Engineer: What is the target?

Analyst: It is a tRNA (guanine-N(7)-)-methyltransferase from an Acidobacteriota bacterium. The site covers a helix and the strand and loop that follow it, along with part of the C-terminal tail.

Engineer: Here is the target sequence: MISRQRTGHRAVTCSQGFCEARLNDLSAGQGVDSLFPIRRPLELEIGCGKGRFIIRSAVAYPDRNFLAVEVARRFHNIALRRANSRQLANLRLLCTDAKFLIRHVLADASLRAVHILFPDPWPKTRHKKRRMLQPDLLHALLRVLEDDGCLHIATDHQEYWEAILVAVAGVPELVRMSRFTLDDRLPVGELGHTNYEVKYRRTGRVINQGTWRRRGRKEKPGEGDSPGR

And here is the starting nanobody, numbered sequentially along its chain: QVQLVESGGGLAQAGGSLRLSCAASGRTFSIDAMAWFRQPPGKEREFVAAGTWSMSRTYYADSVKGRFTISRDNAKNTVYLQMNSLKPEDTAVYYCAAILSTPSSGSDSSRYWGQGTQVTVSS

How do they meet?

Analyst: All structures and binding effects here come from computational prediction, not laboratory measurement. The binder's D32, in CDR1, forms a salt bridge with target R176. CDR2 lies against target E162 and V166, framework residues F37 and F47 cover target G170, and CDR3 runs along target R176 to S178 and reaches the tail. This design is our initial template, the running best against which mutations are compared.

Engineer: What happens with G51Y, S56D, Y59G and S101N?

Analyst: The design is predicted to bind far worse. In the template, S56 hydrogen-bonds to target E162, Y59 rests on target P135, G51 grazes target V166, and S101 has a backbone hydrogen bond with target R176. The variant has no reliable pose, so explanations are inferences: aspartate could repel E162, glycine removes the ring at P135, and tyrosine may not fit at 51.

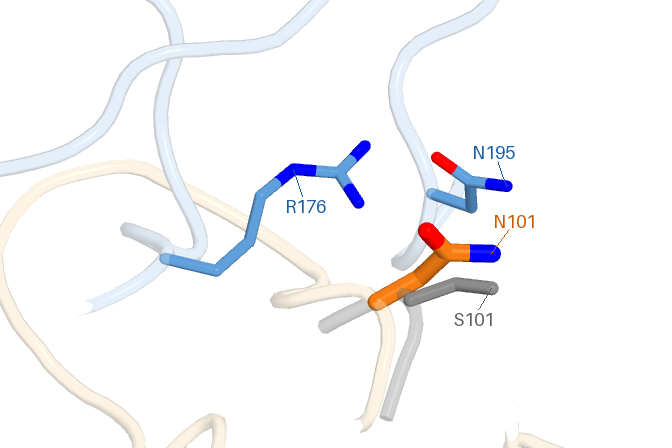
S101N near target R176 and N195, overlaid on the template's pose, with the old side chain gray, the new one orange and target residues blue. Here and below, any dashes link polar atoms that lie close in one sampled model; the text follows the consensus of the predictions, so the two can differ.

Engineer: What about R57S, T102R and R111T?

Analyst: This design comes out ahead in the prediction and becomes the template. R57 paired with target E159 but sat near the like-charged target K128; serine gives up both while still touching target E162 and V166. R102 reaches target S178, where threonine had no stable contact. T111 only brushes target D225, abandoning arginine's hydrogen bonds to the target backbone at V168, A169 and V171. Relief of repulsion may help, but no mutation can be credited separately.

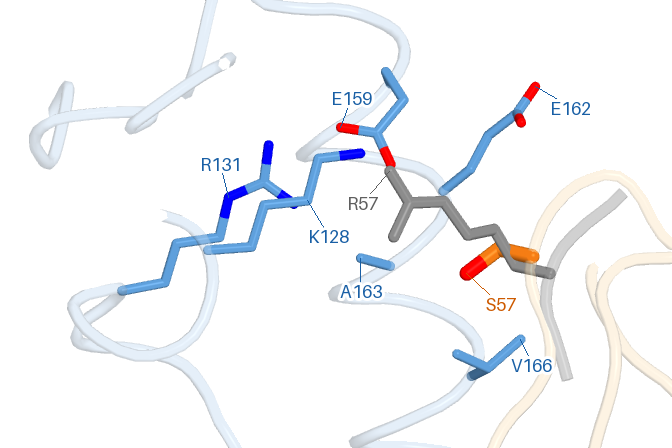
R57S with target K128, E159, E162 and V166.

Engineer: And D108R, in CDR3?

Analyst: It is expected to enhance affinity, so it is carried forward. Aspartate sat near target E219, acid against acid. Arginine removes that repulsion and makes a backbone hydrogen bond with target R213, which apparently outweighs their shared positive charge. Elsewhere, binder S110 gains contact with target V175, while binder S109 loses target D225.

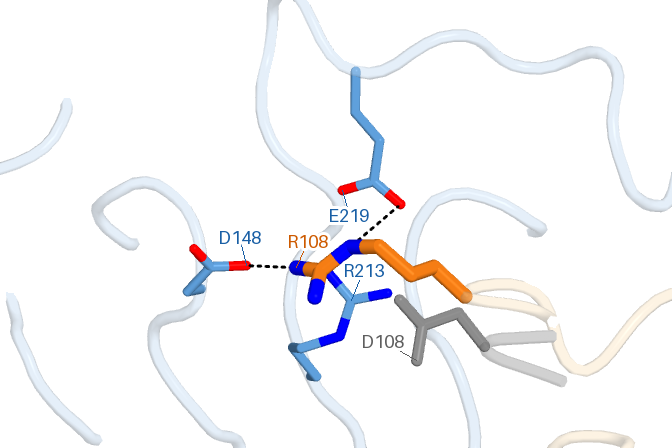
D108R with target D148, R213 and E219.

Engineer: How do M55F, S57R and R102S fare?

Analyst: They fall far behind in the prediction. Neither M55 nor R102 has a lasting contact in this template, and S57 touches target E162. The variant cannot be placed with confidence, so contacts don't explain the loss. Restoring R57 might revive the repulsion from target K128, though the starting design docked with that arginine.

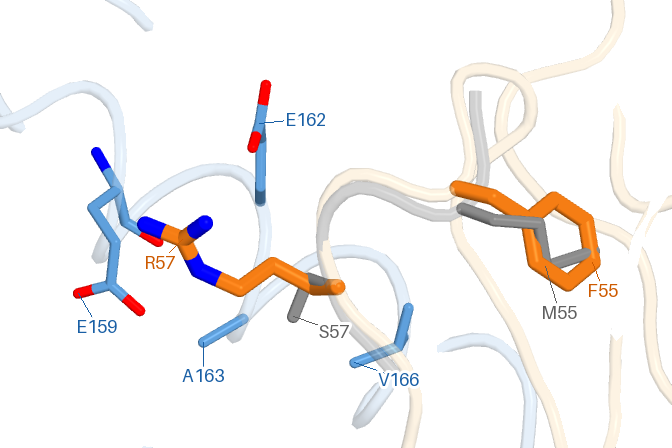
S57R and M55F overlaid on the template's pose, with target E159, E162 and V166.

Engineer: What do L100D, S101Y and R102L do?

Analyst: They are expected to reduce affinity sharply. D100 loses leucine's light touch on target R176. Y101 goes well beyond serine's glancing contacts, hydrogen-bonding to the target backbone at L165 and A169, and L102 settles against target R176 and S178. But the pose shifts: binder D32 loses target L165 and its salt bridge with R176, and binder T52 leaves target E162. The new contacts seem to cost more valuable ones.

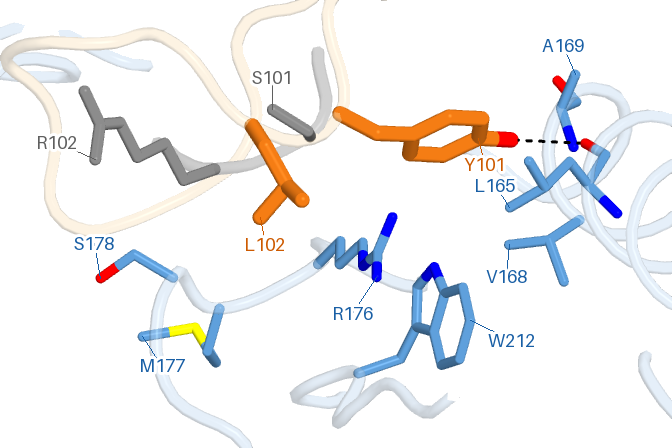
S101Y and R102L with target L165, A169, R176 and S178.

Engineer: What about D32E alone?

Analyst: Predicted binding is essentially unchanged, and the template stays. Glutamate keeps aspartate's contact with target L165 and its salt bridge with R176, though binder S110 loses target V175. Either acid appears to serve.

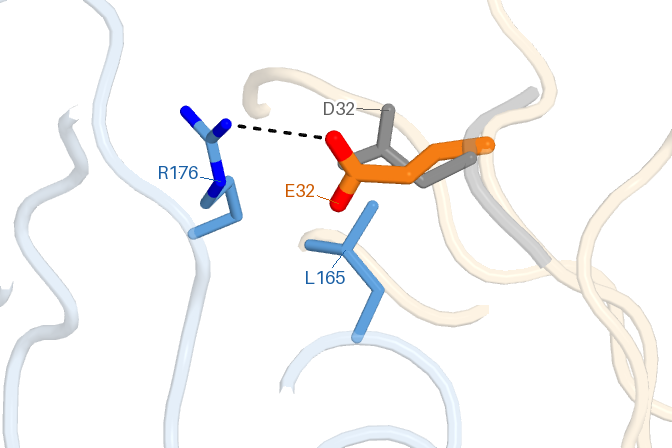
D32E with target L165 and R176.

Engineer: And S57G, R102K and S107T?

Analyst: That design is predicted to bind much worse. G57 only skims target E162, which serine sat against. K102 gains contact with target S178, and T107 loses serine's faint contact with target E223. These small changes don't account for so large a drop.

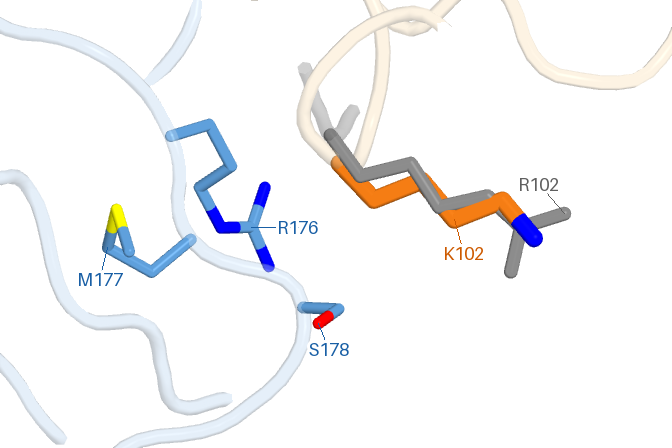
R102K with target R176, M177 and S178.

Engineer: What does S109E do?

Analyst: It comes out about level in the prediction and is not adopted. Serine just brushed target V175 and G224. Glutamate forms a salt bridge with target R215 and a hydrogen bond to the backbone of target G222, but it also approaches the acidic target E219 and D225. Attraction and repulsion may cancel.

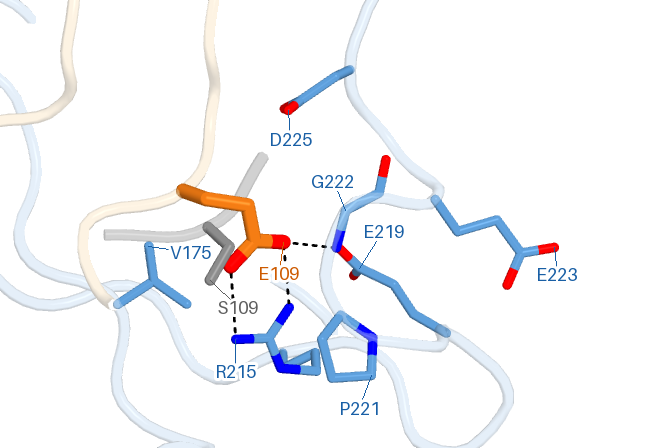
S109E with target R215, E219, G222 and D225.

Engineer: How about T52V, P103Q and R108H?

Analyst: A large loss of affinity is predicted. In the template, T52 lies against target E162 and V166, P103 against target R176, and R108 bonds with target R213. No dependable pose emerges for the variant. Losing threonine's hydroxyl, proline's rigidity or arginine's reach could each matter.

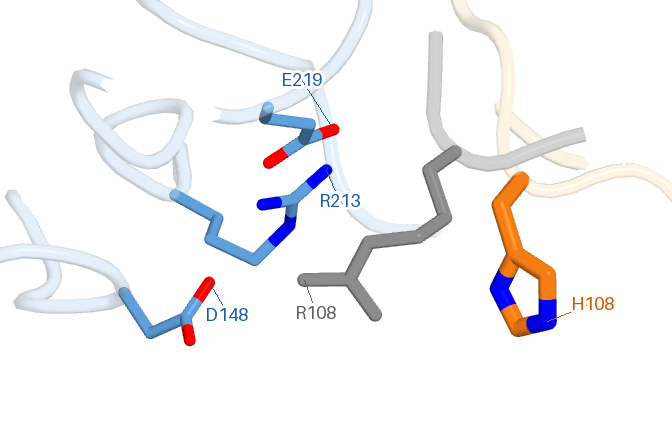
R108H overlaid on the template's pose, with target D148, R213 and E219.

Engineer: What happens with D32E, S104P, S107G and S109E?

Analyst: Together they are predicted to bind better, giving a new template. E32 retains the bridge to target R176. E109 again engages target R215 and G222, still near E219 but now without the repulsion from D225. P104, like the serine before it, makes no stable contact, and G107 trades a graze of target E223 for light contact with M177 and D225. Binder A50 replaces T52 against target V166. Since D32E and S109E were each neutral alone, proline and glycine may help by reshaping CDR3, but that is not isolated.

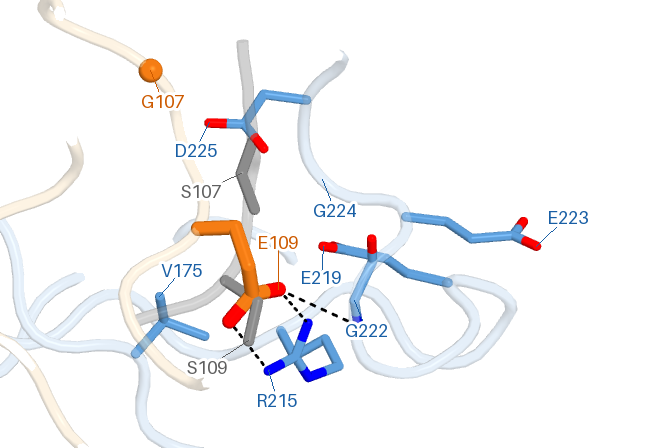
S109E and S107G with target R215, E219, G222, E223 and D225.

Engineer: And S56T, R102P and S110D?

Analyst: The design comes out behind in the prediction. T56 preserves the hydrogen bond to target E162, and P102 extends arginine's contact with target S178 to R176 and M177. D110 exchanges serine's hydrogen bond to the backbone of target R176 for bonds with R215 and G222, close to the acidic D225. The pose moves, and binder R108 loses a salt bridge it makes with target D148 in this template. A second acid beside E109 may pull the loop out of place.

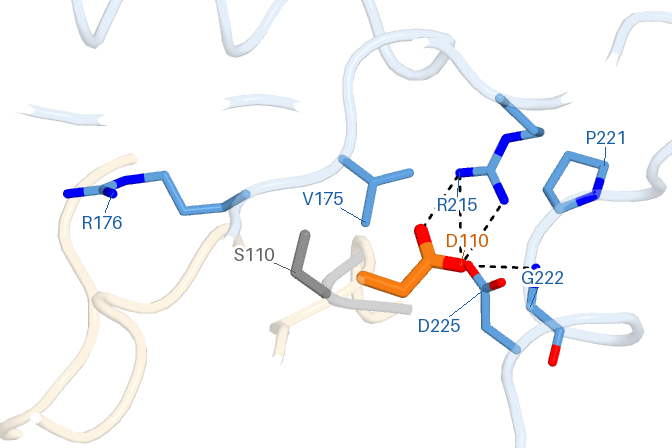
S110D with target R176, R215, G222 and D225.

Engineer: What about S57T?

Analyst: Expected affinity hardly changes, so serine stays. Threonine keeps the contact with target E162, adds a hydrogen bond to it and reaches target V166. Those additions bring no clear benefit.

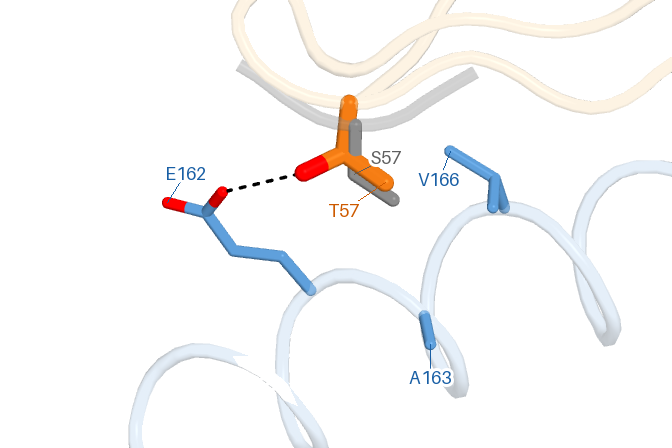
S57T with target E162, A163 and V166.

Engineer: What does R108D do?

Analyst: The reversal is expected to reduce affinity. Arginine bridges to target D148, makes its backbone hydrogen bond with R213 and lies against R213 and G224. Aspartate loses all that and only grazes target V175 and R176. Single mutations in both directions thus favor arginine here.

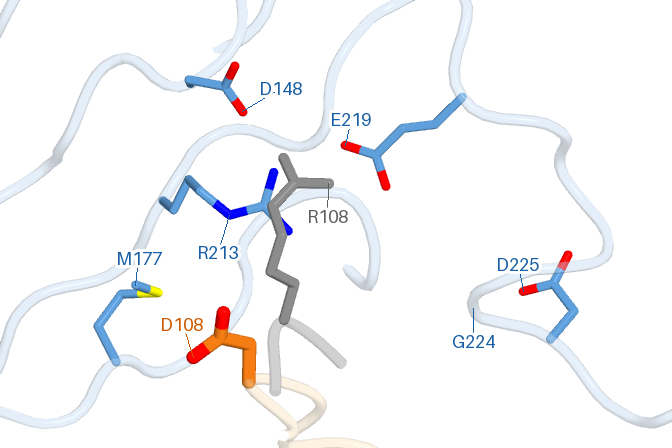
R108D with target D148, R213, E219 and G224.

Engineer: And G51M, T52Y, S57M and R102L?

Analyst: Predicted binding is far worse, with no trustworthy pose. In the template, G51 skims target V166, T52 and S57 touch target E162, and R102 meets target S178. Larger CDR2 side chains plausibly crowd the helix, although R102L may contribute.

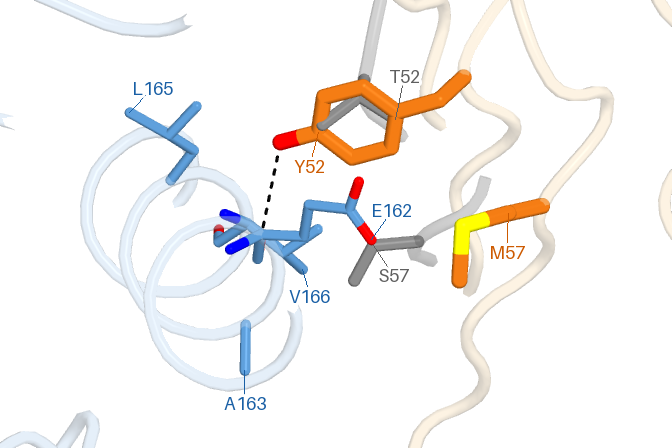
T52Y and S57M overlaid on the template's pose, with target E162, L165 and V166.

Engineer: Which design is best overall?

Analyst: The one carrying D32E, R57S, T102R, S104P, S107G, D108R, S109E and R111T. It is predicted to bind far better than the start, with a confidently modelled interface.

Its sequence is: QVQLVESGGGLAQAGGSLRLSCAASGRTFSIEAMAWFRQPPGKEREFVAAGTWSMSSTYYADSVKGRFTISRDNAKNTVYLQMNSLKPEDTAVYYCAAILSRPPSGGRESTYWGQGTQVTVSS

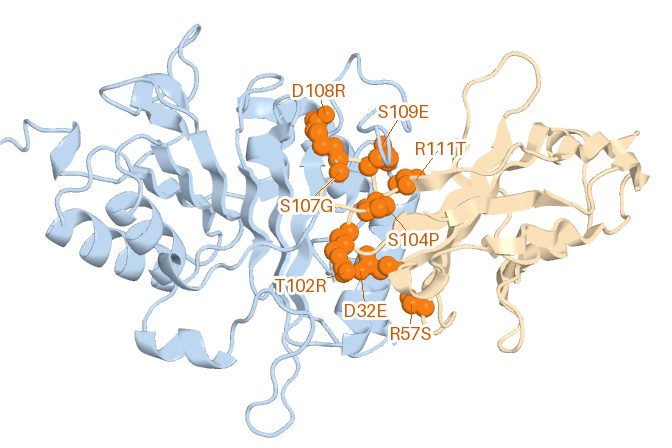
The final complex, with the target pale blue, the binder pale orange and side chains that differ from the start as orange spheres.

Engineer: What does this target want from a binder?

Analyst: The predictions favor an acid at binder position 32 facing target R176, and small hydroxyl side chains at 52, 56 and 57 around target E162. Binder F37, F47, A50, Y59 and I99 supply nonpolar contacts with target G170, V166, P135 and A169, though none is tested alone. In CDR3, the clearest preference is arginine over aspartate at 108, near target D148 and R213. Glutamate at 109 pairs with target R215 but appears only in a combined gain, while S110 holds the backbone of R176 and R102 and P103 cover S178 and M177.

The predictions argue against an acid at 108 and, less certainly because those mutations came in groups, against bulk at 51 and 52, an added acid at 110, and new contacts that displace the binder from target R176 and E162.